# Redesigning a minibinder for YciH

The target is YciH, a bacterial stress response translation initiation inhibitor. The site combines part of a helix with nearby loops and strands, and the binder is a helical protein of 88 residues. Nothing here is measured: every structure and outcome is computed.

Target sequence: MASRTVYSTAHGRICPRCGWPDANCQCSSNRPANEPLPSRIVAKLRMEKKGRGGKMVTVIDGLPRNDEFLKELAHELKRSCGTGGTVIGGGIELRGDLRDRLREVLAQKGFTVKG

Starting binder: NQRRENRRRMRRIVRLARRLERLGGRDERLFRQIYRAFEEFFYDFFGDDEDDYEYYEEIFRDMLADDPRDARRFIRYFRLYRRLRRAQ

Folding the sequences together gives this model.
Amino acid sequence: MASRTVYSTAHGRICPRCGWPDANCQCSSNRPANEPLPSRIVAKLRMEKKGRGGKMVTVIDGLPRNDEFLKELAHELKRSCGTGGTVIGGGIELRGDLRDRLREVLAQKGFTVKG
Amino acid sequence: NQRRENRRRMRRIVRLARRLERLGGRDERLFRQIYRAFEEFFYDFFGDDEDDYEYYEEIFRDMLADDPRDARRFIRYFRLYRRLRRAQ
């Protein structure tokens, strides 16, 4: 599977693996976006406010940097939680305060959930 | 919770669509109300991300599974919304 194409934004290039601006990238540079899945995934939950309206989003961090895994997981979580969201570097954002629901769903998938 | 709130907004859109259908589909004010409700729904709760819209249709079917006719109705108007959005 080909790795993701990196592109620039108005504020500079963002590394797709670590999510840092190019000037602050901490990657090993040669690691592809197809990281093998570990036997145990630790998902870290936190809340953020996003956009000018301050909408609450739940962020799931600590996920393997595997594009297919993240896309499929995001699909399943959006369906389970009945809300929208997107994949971010090593994580998933979902609209709303979903911590209780996500603890249940992710535990059922065999994840260790913190936060 | 978020799922329940999203479903309530979807059911409100369904009620508006039913009303438009009872009026023969010819009330432009009501049609614009439906269009704006979809627009607000997506920006507020689902975003306008790059995901395939067929994928959202699966979510809509699940959330309205108690009345499949309403699910089909919602998806029909959602598809119309997408076509009109692209035409702009």

The target's helix presents His75, Lys78, Arg79 and Cys81, then runs into a loop of Gly82, Thr83 and Gly84. Nearby are its strand residues Lys55, Gly85 and Arg95, and its loop residues Arg52, Gly96 and Leu98. Each variant is made from, and compared with, the best design so far, initially the starting binder.

## Y56W and E58N

Should we worry about what Y56W with E58N does to binding?

Result: Yes, binding is predicted to worsen sharply. In the binder's third helix, Tyr56 grazes the target's Lys78, Gly84 and Gly85, while Glu58 hydrogen-bonds to its His75. The variant has no reliable modelled placement. Tryptophan may be too bulky, or the shorter, neutral asparagine may miss His75. Both substitutions are dropped.

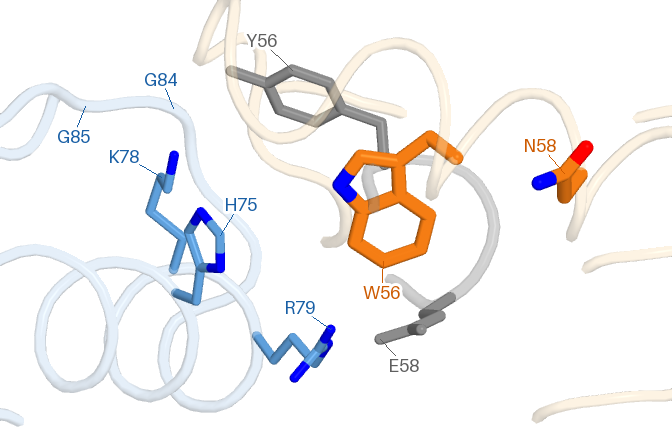
Y56W and E58N near the target's His75, Lys78, Arg79, Gly84 and Gly85, with old side chains gray, new ones orange and target residues blue. Dashes in these pictures mark polar contacts in a single prediction; the description keeps to bonds found in a majority of the models.

## N6D and F46I

Is the N6D, F46I variant a weaker or stronger partner for the target?

Result: Much weaker, the prediction suggests. The binder's Asn6, in the first helix, hydrogen-bonds to the backbone of target Gly82, and its Phe46, in the second, rests against target Thr83 and Gly84. The variant cannot be placed with confidence. Aspartate lacks asparagine's hydrogen-bond donor and isoleucine lacks the flat ring, so either could be responsible. Neither is kept.

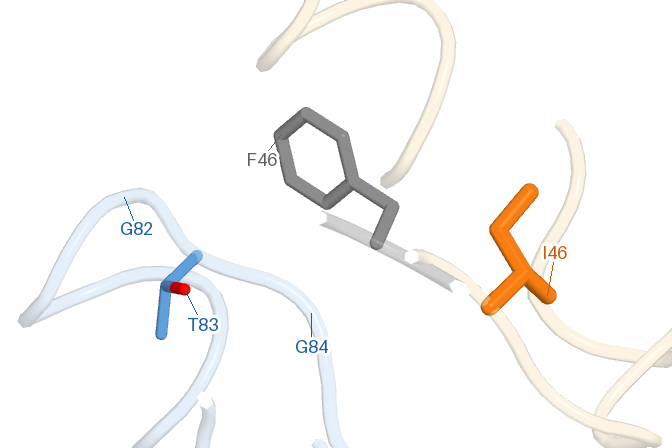
F46I beside the target's Gly82, Thr83 and Gly84.

## D51E

If the D51E variant were built, would it outbind the best design so far?

Result: Probably not; they are predicted to be about even. Neither acid at this binder loop position touches the target consistently. The binder's Phe45 loses a backbone hydrogen bond to target Thr83, apparently at little cost. Asp51 stays.

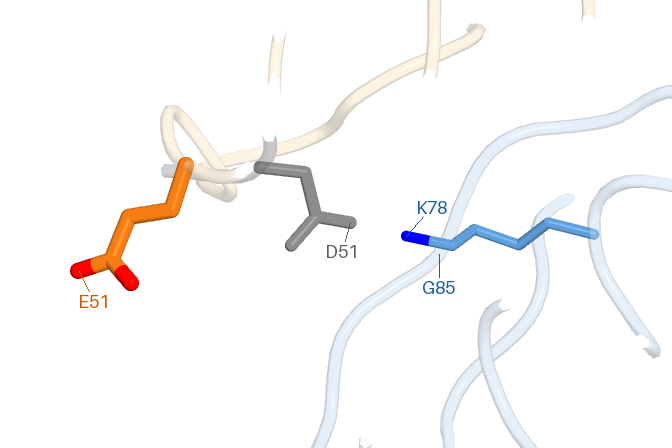
D51E with the target's Lys78 and Gly85.

## Q2K and M63N

Is Q2K with M63N any cause for concern?

Result: Yes, predicted binding falls steeply. Gln2, in the binder's first helix, lies against the target's Gly96 and Leu98, and Met63, in its third, covers target Gly82. No dependable arrangement emerges for the variant. Lysine adds positive charge near target Arg95, and asparagine removes a long nonpolar side chain; either might hurt. Both are discarded.

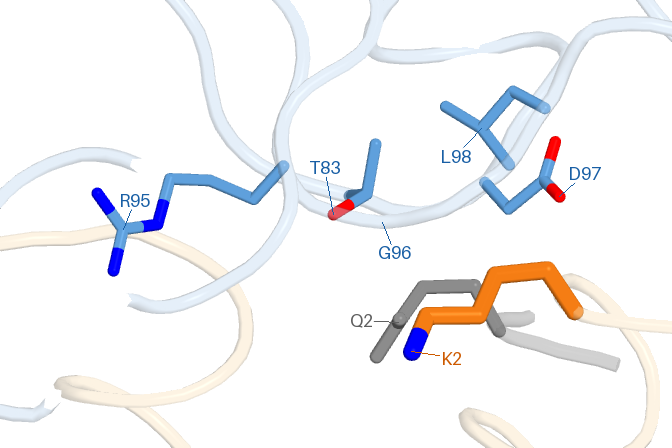
Q2K near the target's Thr83, Arg95, Gly96, Asp97 and Leu98.

## Q2M and D62I

Do Q2M and D62I make a weaker or a stronger partner?

Result: Weaker, as modelled. The binder gives up Gln2, which meets target Gly96 and Leu98, and third-helix Asp62, which forms a salt bridge with target Arg79. The new placement is uncertain. Isoleucine cannot pair with arginine's charge, a plausible cause, though methionine may contribute. Neither is retained.

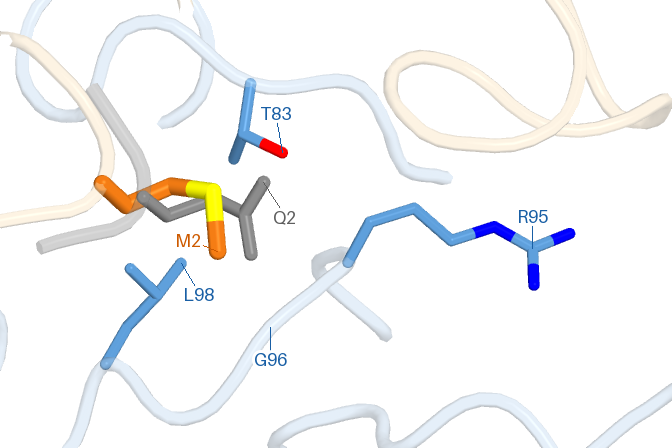
Q2M near the target's Thr83, Arg95, Gly96 and Leu98.

## Y55F and D62E

Once built, would the Y55F, D62E variant beat the best design so far?

Result: Most likely yes, by a large predicted margin. In the binder's third helix, Phe55 gives up tyrosine's hydrogen bond to the backbone of target His75, but still lies against His75 and Lys78 and now reaches Arg79. The binder's Glu62 keeps the salt bridge to Arg79 and also nestles against it, plausibly through its extra length.

Elsewhere, binder Arg3 gains a backbone-to-backbone hydrogen bond with target Cys81, and binder Asp44 a backbone hydrogen bond to target Arg95. The binder's Phe45 gains contact with target Gly82 but loses its bond to Thr83, while its Phe46 leaves Thr83 and Gly84. The substitutions share the credit, and both are carried forward.

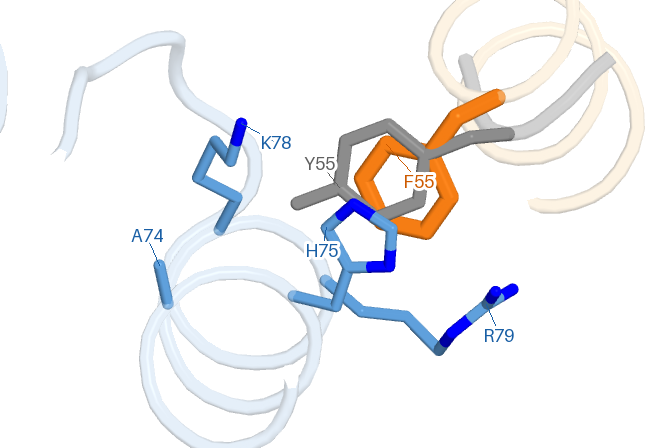
Y55F beside the target's Ala74, His75, Lys78 and Arg79.

## Y43N and F55L

Need we worry about the effect of Y43N with F55L?

Result: Yes, binding is expected to weaken. Tyr43, in the binder's second helix, hydrogen-bonds to the backbone of target Arg52 and leans on target Lys55. Asparagine does neither, keeping only the backbone bond to target Arg95. Binder Leu55 still meets the target's His75 and Lys78 but misses Arg79. Other contacts with target His75, Cys81 and Gly84 also go. Either ring may provide reach that its replacement lacks, and both rings stay.

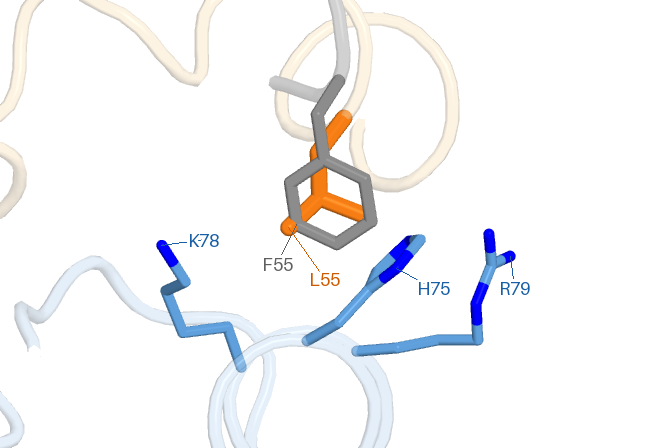
F55L beside the target's His75, Lys78 and Arg79.

## F38L

Is the F38L variant a weaker or stronger partner?

Result: Apparently neither, by prediction. Position 38, in the binder's second helix, makes no lasting target contact with either side chain. Binder Tyr43 loses its hydrogen bond to the backbone of target Arg52 without evident penalty. The substitution is not adopted here.

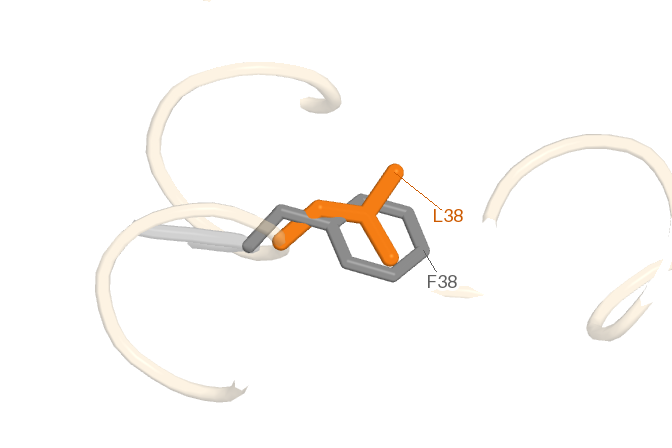
F38L, with no target residue close enough to draw.

## R3Y and F46M

Would a binder built with R3Y and F46M outdo the best design so far?

Result: Most likely yes; predicted binding improves. In the binder's first helix, Tyr3 keeps arginine's close fit against target Cys81 and Gly82 but loses the hydrogen bonds to the backbones of Arg79 and Cys81. Binder Met46, like Phe46, only brushes target Arg95. The contacts do not explain the gain, though removing a positive charge near this basic site may help. Both substitutions are carried forward.

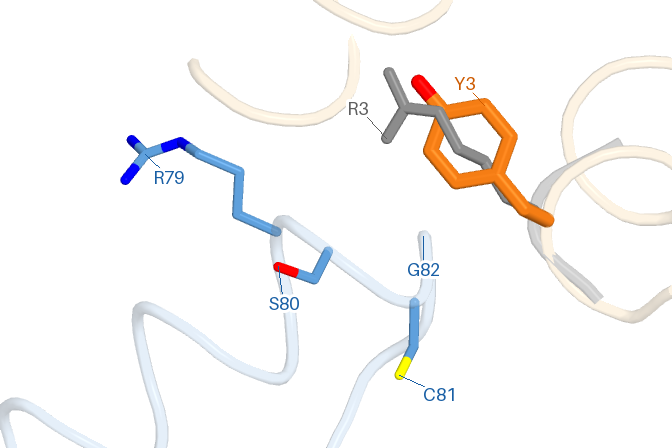
R3Y beside the target's Arg79, Ser80, Cys81 and Gly82.

## A37R

Should A37R make us uneasy about binding?

Result: No, it seems to leave predicted binding alone. Neither alanine nor arginine at this spot in the binder's second helix engages the target steadily, so the added charge presumably matters little. Ala37 stays.

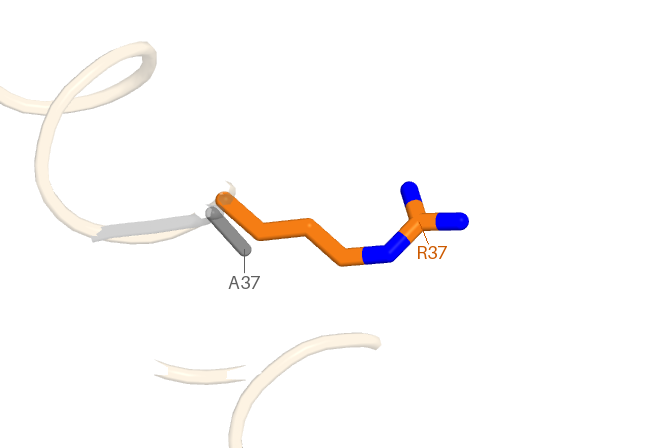
A37R, with no target residue close enough to draw.

## F38L alongside Tyr3 and Met46

With Tyr3 and Met46 now in the binder, does F38L make a weaker or stronger partner?

Result: Stronger, according to the prediction. Binder position 38 still has no sustained target contact, and binder Phe45 loses its contact with target Gly82, so the interface offers no explanation. The earlier tie suggests an effect that depends on the surrounding sequence, or on variation between predictions. F38L is carried forward.

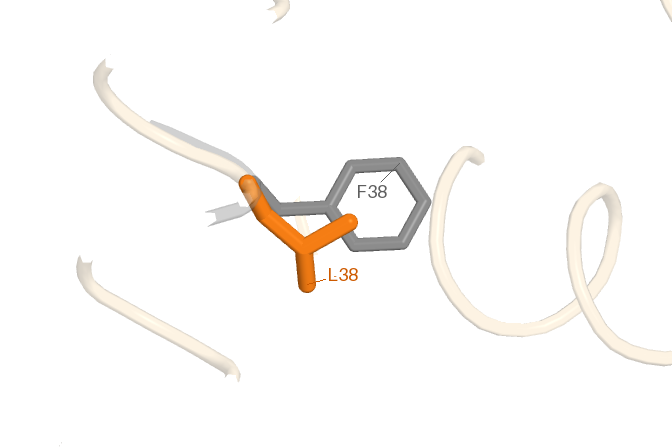
F38L in the updated binder, with no target residue close enough to draw.

## G47T

If built, would the G47T variant surpass the best design so far?

Result: Probably not; it is predicted to fall short. Gly47, in the loop after the binder's second helix, skims target Arg95. Threonine instead presses against target Thr86, while binder Asp52 loses its close fit against target His75. The loop may need backbone angles that glycine adopts more easily. Gly47 stays.

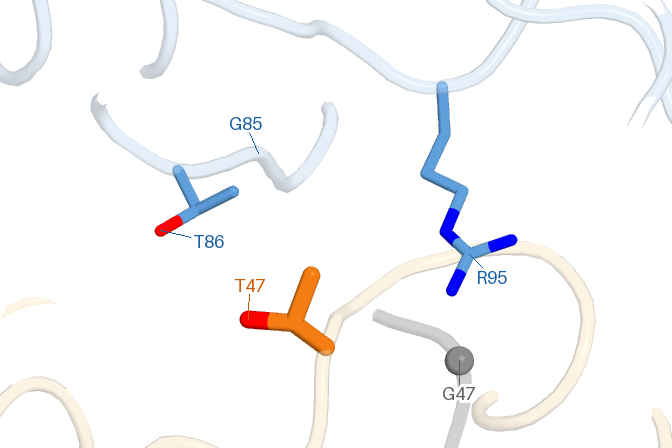
G47T near the target's Gly85, Thr86 and Arg95.

## Q2R and N6Q

Is there reason to worry about Q2R with N6Q?

Result: Yes, modelled binding declines. Where binder Gln2 touches only target Leu98, arginine also contacts Thr83, Arg95 and Gly96, hydrogen-bonding to Thr83 and the Arg95 backbone. Binder Phe45 regains target Gly82. However, binder Gln6 hardly reaches Gly82, losing asparagine's hydrogen bond to its backbone. That loss, or arginine's charge, may outweigh the added contacts. Both substitutions are dropped.

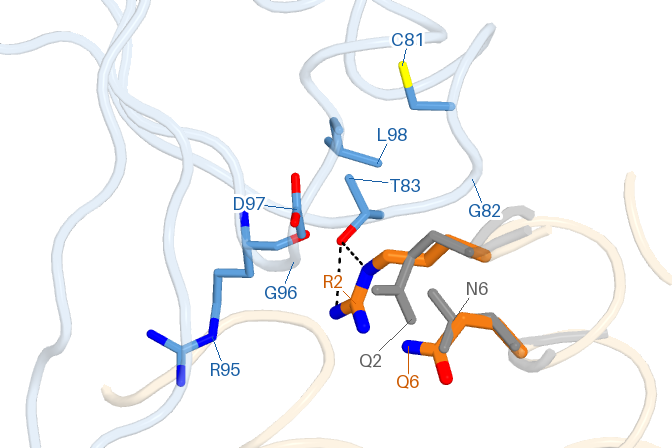
Q2R and N6Q near the target's Cys81, Gly82, Thr83, Arg95, Gly96, Asp97 and Leu98.

## E50R and I59V

Is the E50R, I59V variant a weaker or stronger partner?

Result: Neither, the prediction suggests. Binder loop position 50 has no regular target contact with either charge. In the binder's third helix, Ile59 sits against target Lys78 and Arg79, which the smaller valine only grazes, while binder Phe45 regains target Gly82. A looser fit seems tolerable, but neither substitution is kept.

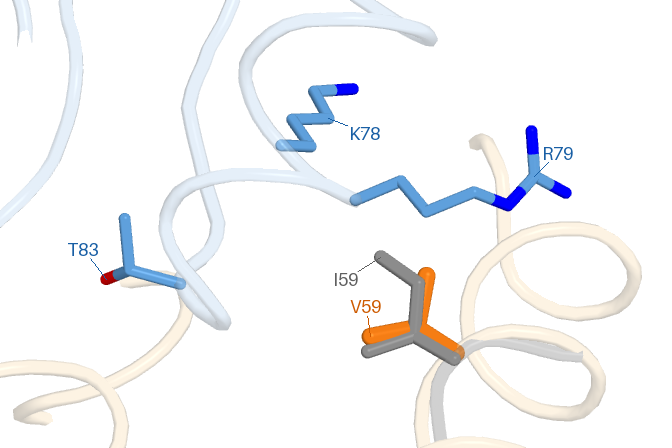
I59V near the target's Lys78, Arg79 and Thr83.

## A17M and I59M

Would the A17M, I59M variant, if made, beat the best design so far?

Result: Probably not; the prediction is roughly a tie. Position 17, in the binder's first helix, has no stable target contact before or after. Binder Met59 keeps target Lys78 and trades Arg79 for Gly82 and Thr83, suggesting room for different nonpolar shapes. Neither substitution is adopted.

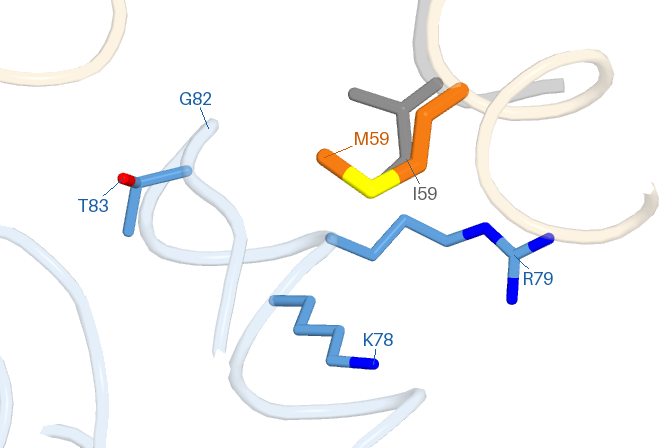
I59M near the target's Lys78, Arg79, Gly82 and Thr83.

## D52N

Should we be concerned about what D52N does to binding?

Result: Yes, binding is predicted to worsen. The binder's loop residue Asp52 fits against target His75, hydrogen-bonds to it and forms a salt bridge with target Lys78. Asparagine has only glancing contact with both. Binder Tyr56 also loses its hydrogen bond to Lys78, although binder Phe45 regains target Gly82. Since the two side chains are similar in size, the charge is probably what matters. Asp52 stays.

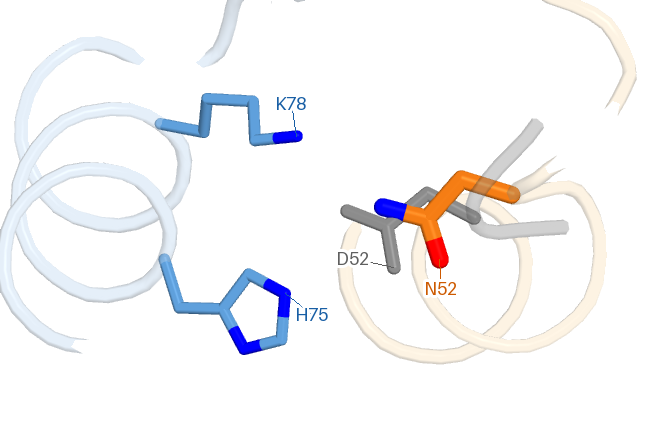
D52N beside the target's His75 and Lys78.

## The resulting design

The best design overall carries R3Y, F38L, F46M, Y55F and D62E. It is predicted to bind far better than the starting binder, with a confidently modelled interface.

Final binder: NQYRENRRRMRRIVRLARRLERLGGRDERLFRQIYRALEEFFYDFMGDDEDDYEFYEEIFREMLADDPRDARRFIRYFRLYRRLRRAQ

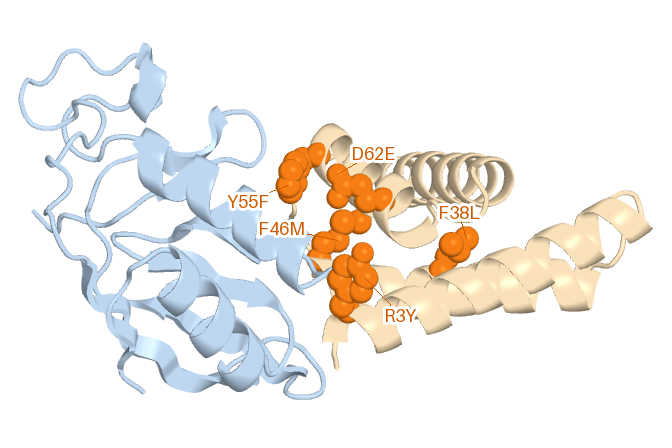
The whole final complex, with the target pale blue, the binder pale orange and side chains that differ from the start as orange spheres.

## What this target wants from a binder

The predictions favor acids facing the target's basic residues: binder Asp52 at His75 and Lys78, Glu58 and Glu62 at Arg79, and Asp44 at Lys55. Asp52 has the clearest support, being tested alone. Against the target's helix, they favor a ring at binder position 55, best Phe in combination with Glu62, and a nonpolar side chain at 59, where Ile, Val and Met all appear acceptable.

The target's exposed loop backbone seems to suit close cover and well-placed hydrogen bonds. Binder Tyr3 and Met63 cover target Gly82, Asn6 bonds to its backbone, and Phe45 pairs backbones with target Gly84. At the edges, binder Gln2 meets target Leu98, Tyr43 bonds to target Arg52 and Arg95, and Tyr56 to target Lys78 and Gly85.

The predictions argue against neutralizing binder Asp52 or replacing Gly47 with threonine. They also suggest caution over replacing Gln2, Asn6, Tyr43, Tyr56 or Met63, or removing the acids at 58 and 62, although that evidence comes from paired substitutions. Extra contacts alone do not ensure better predicted binding.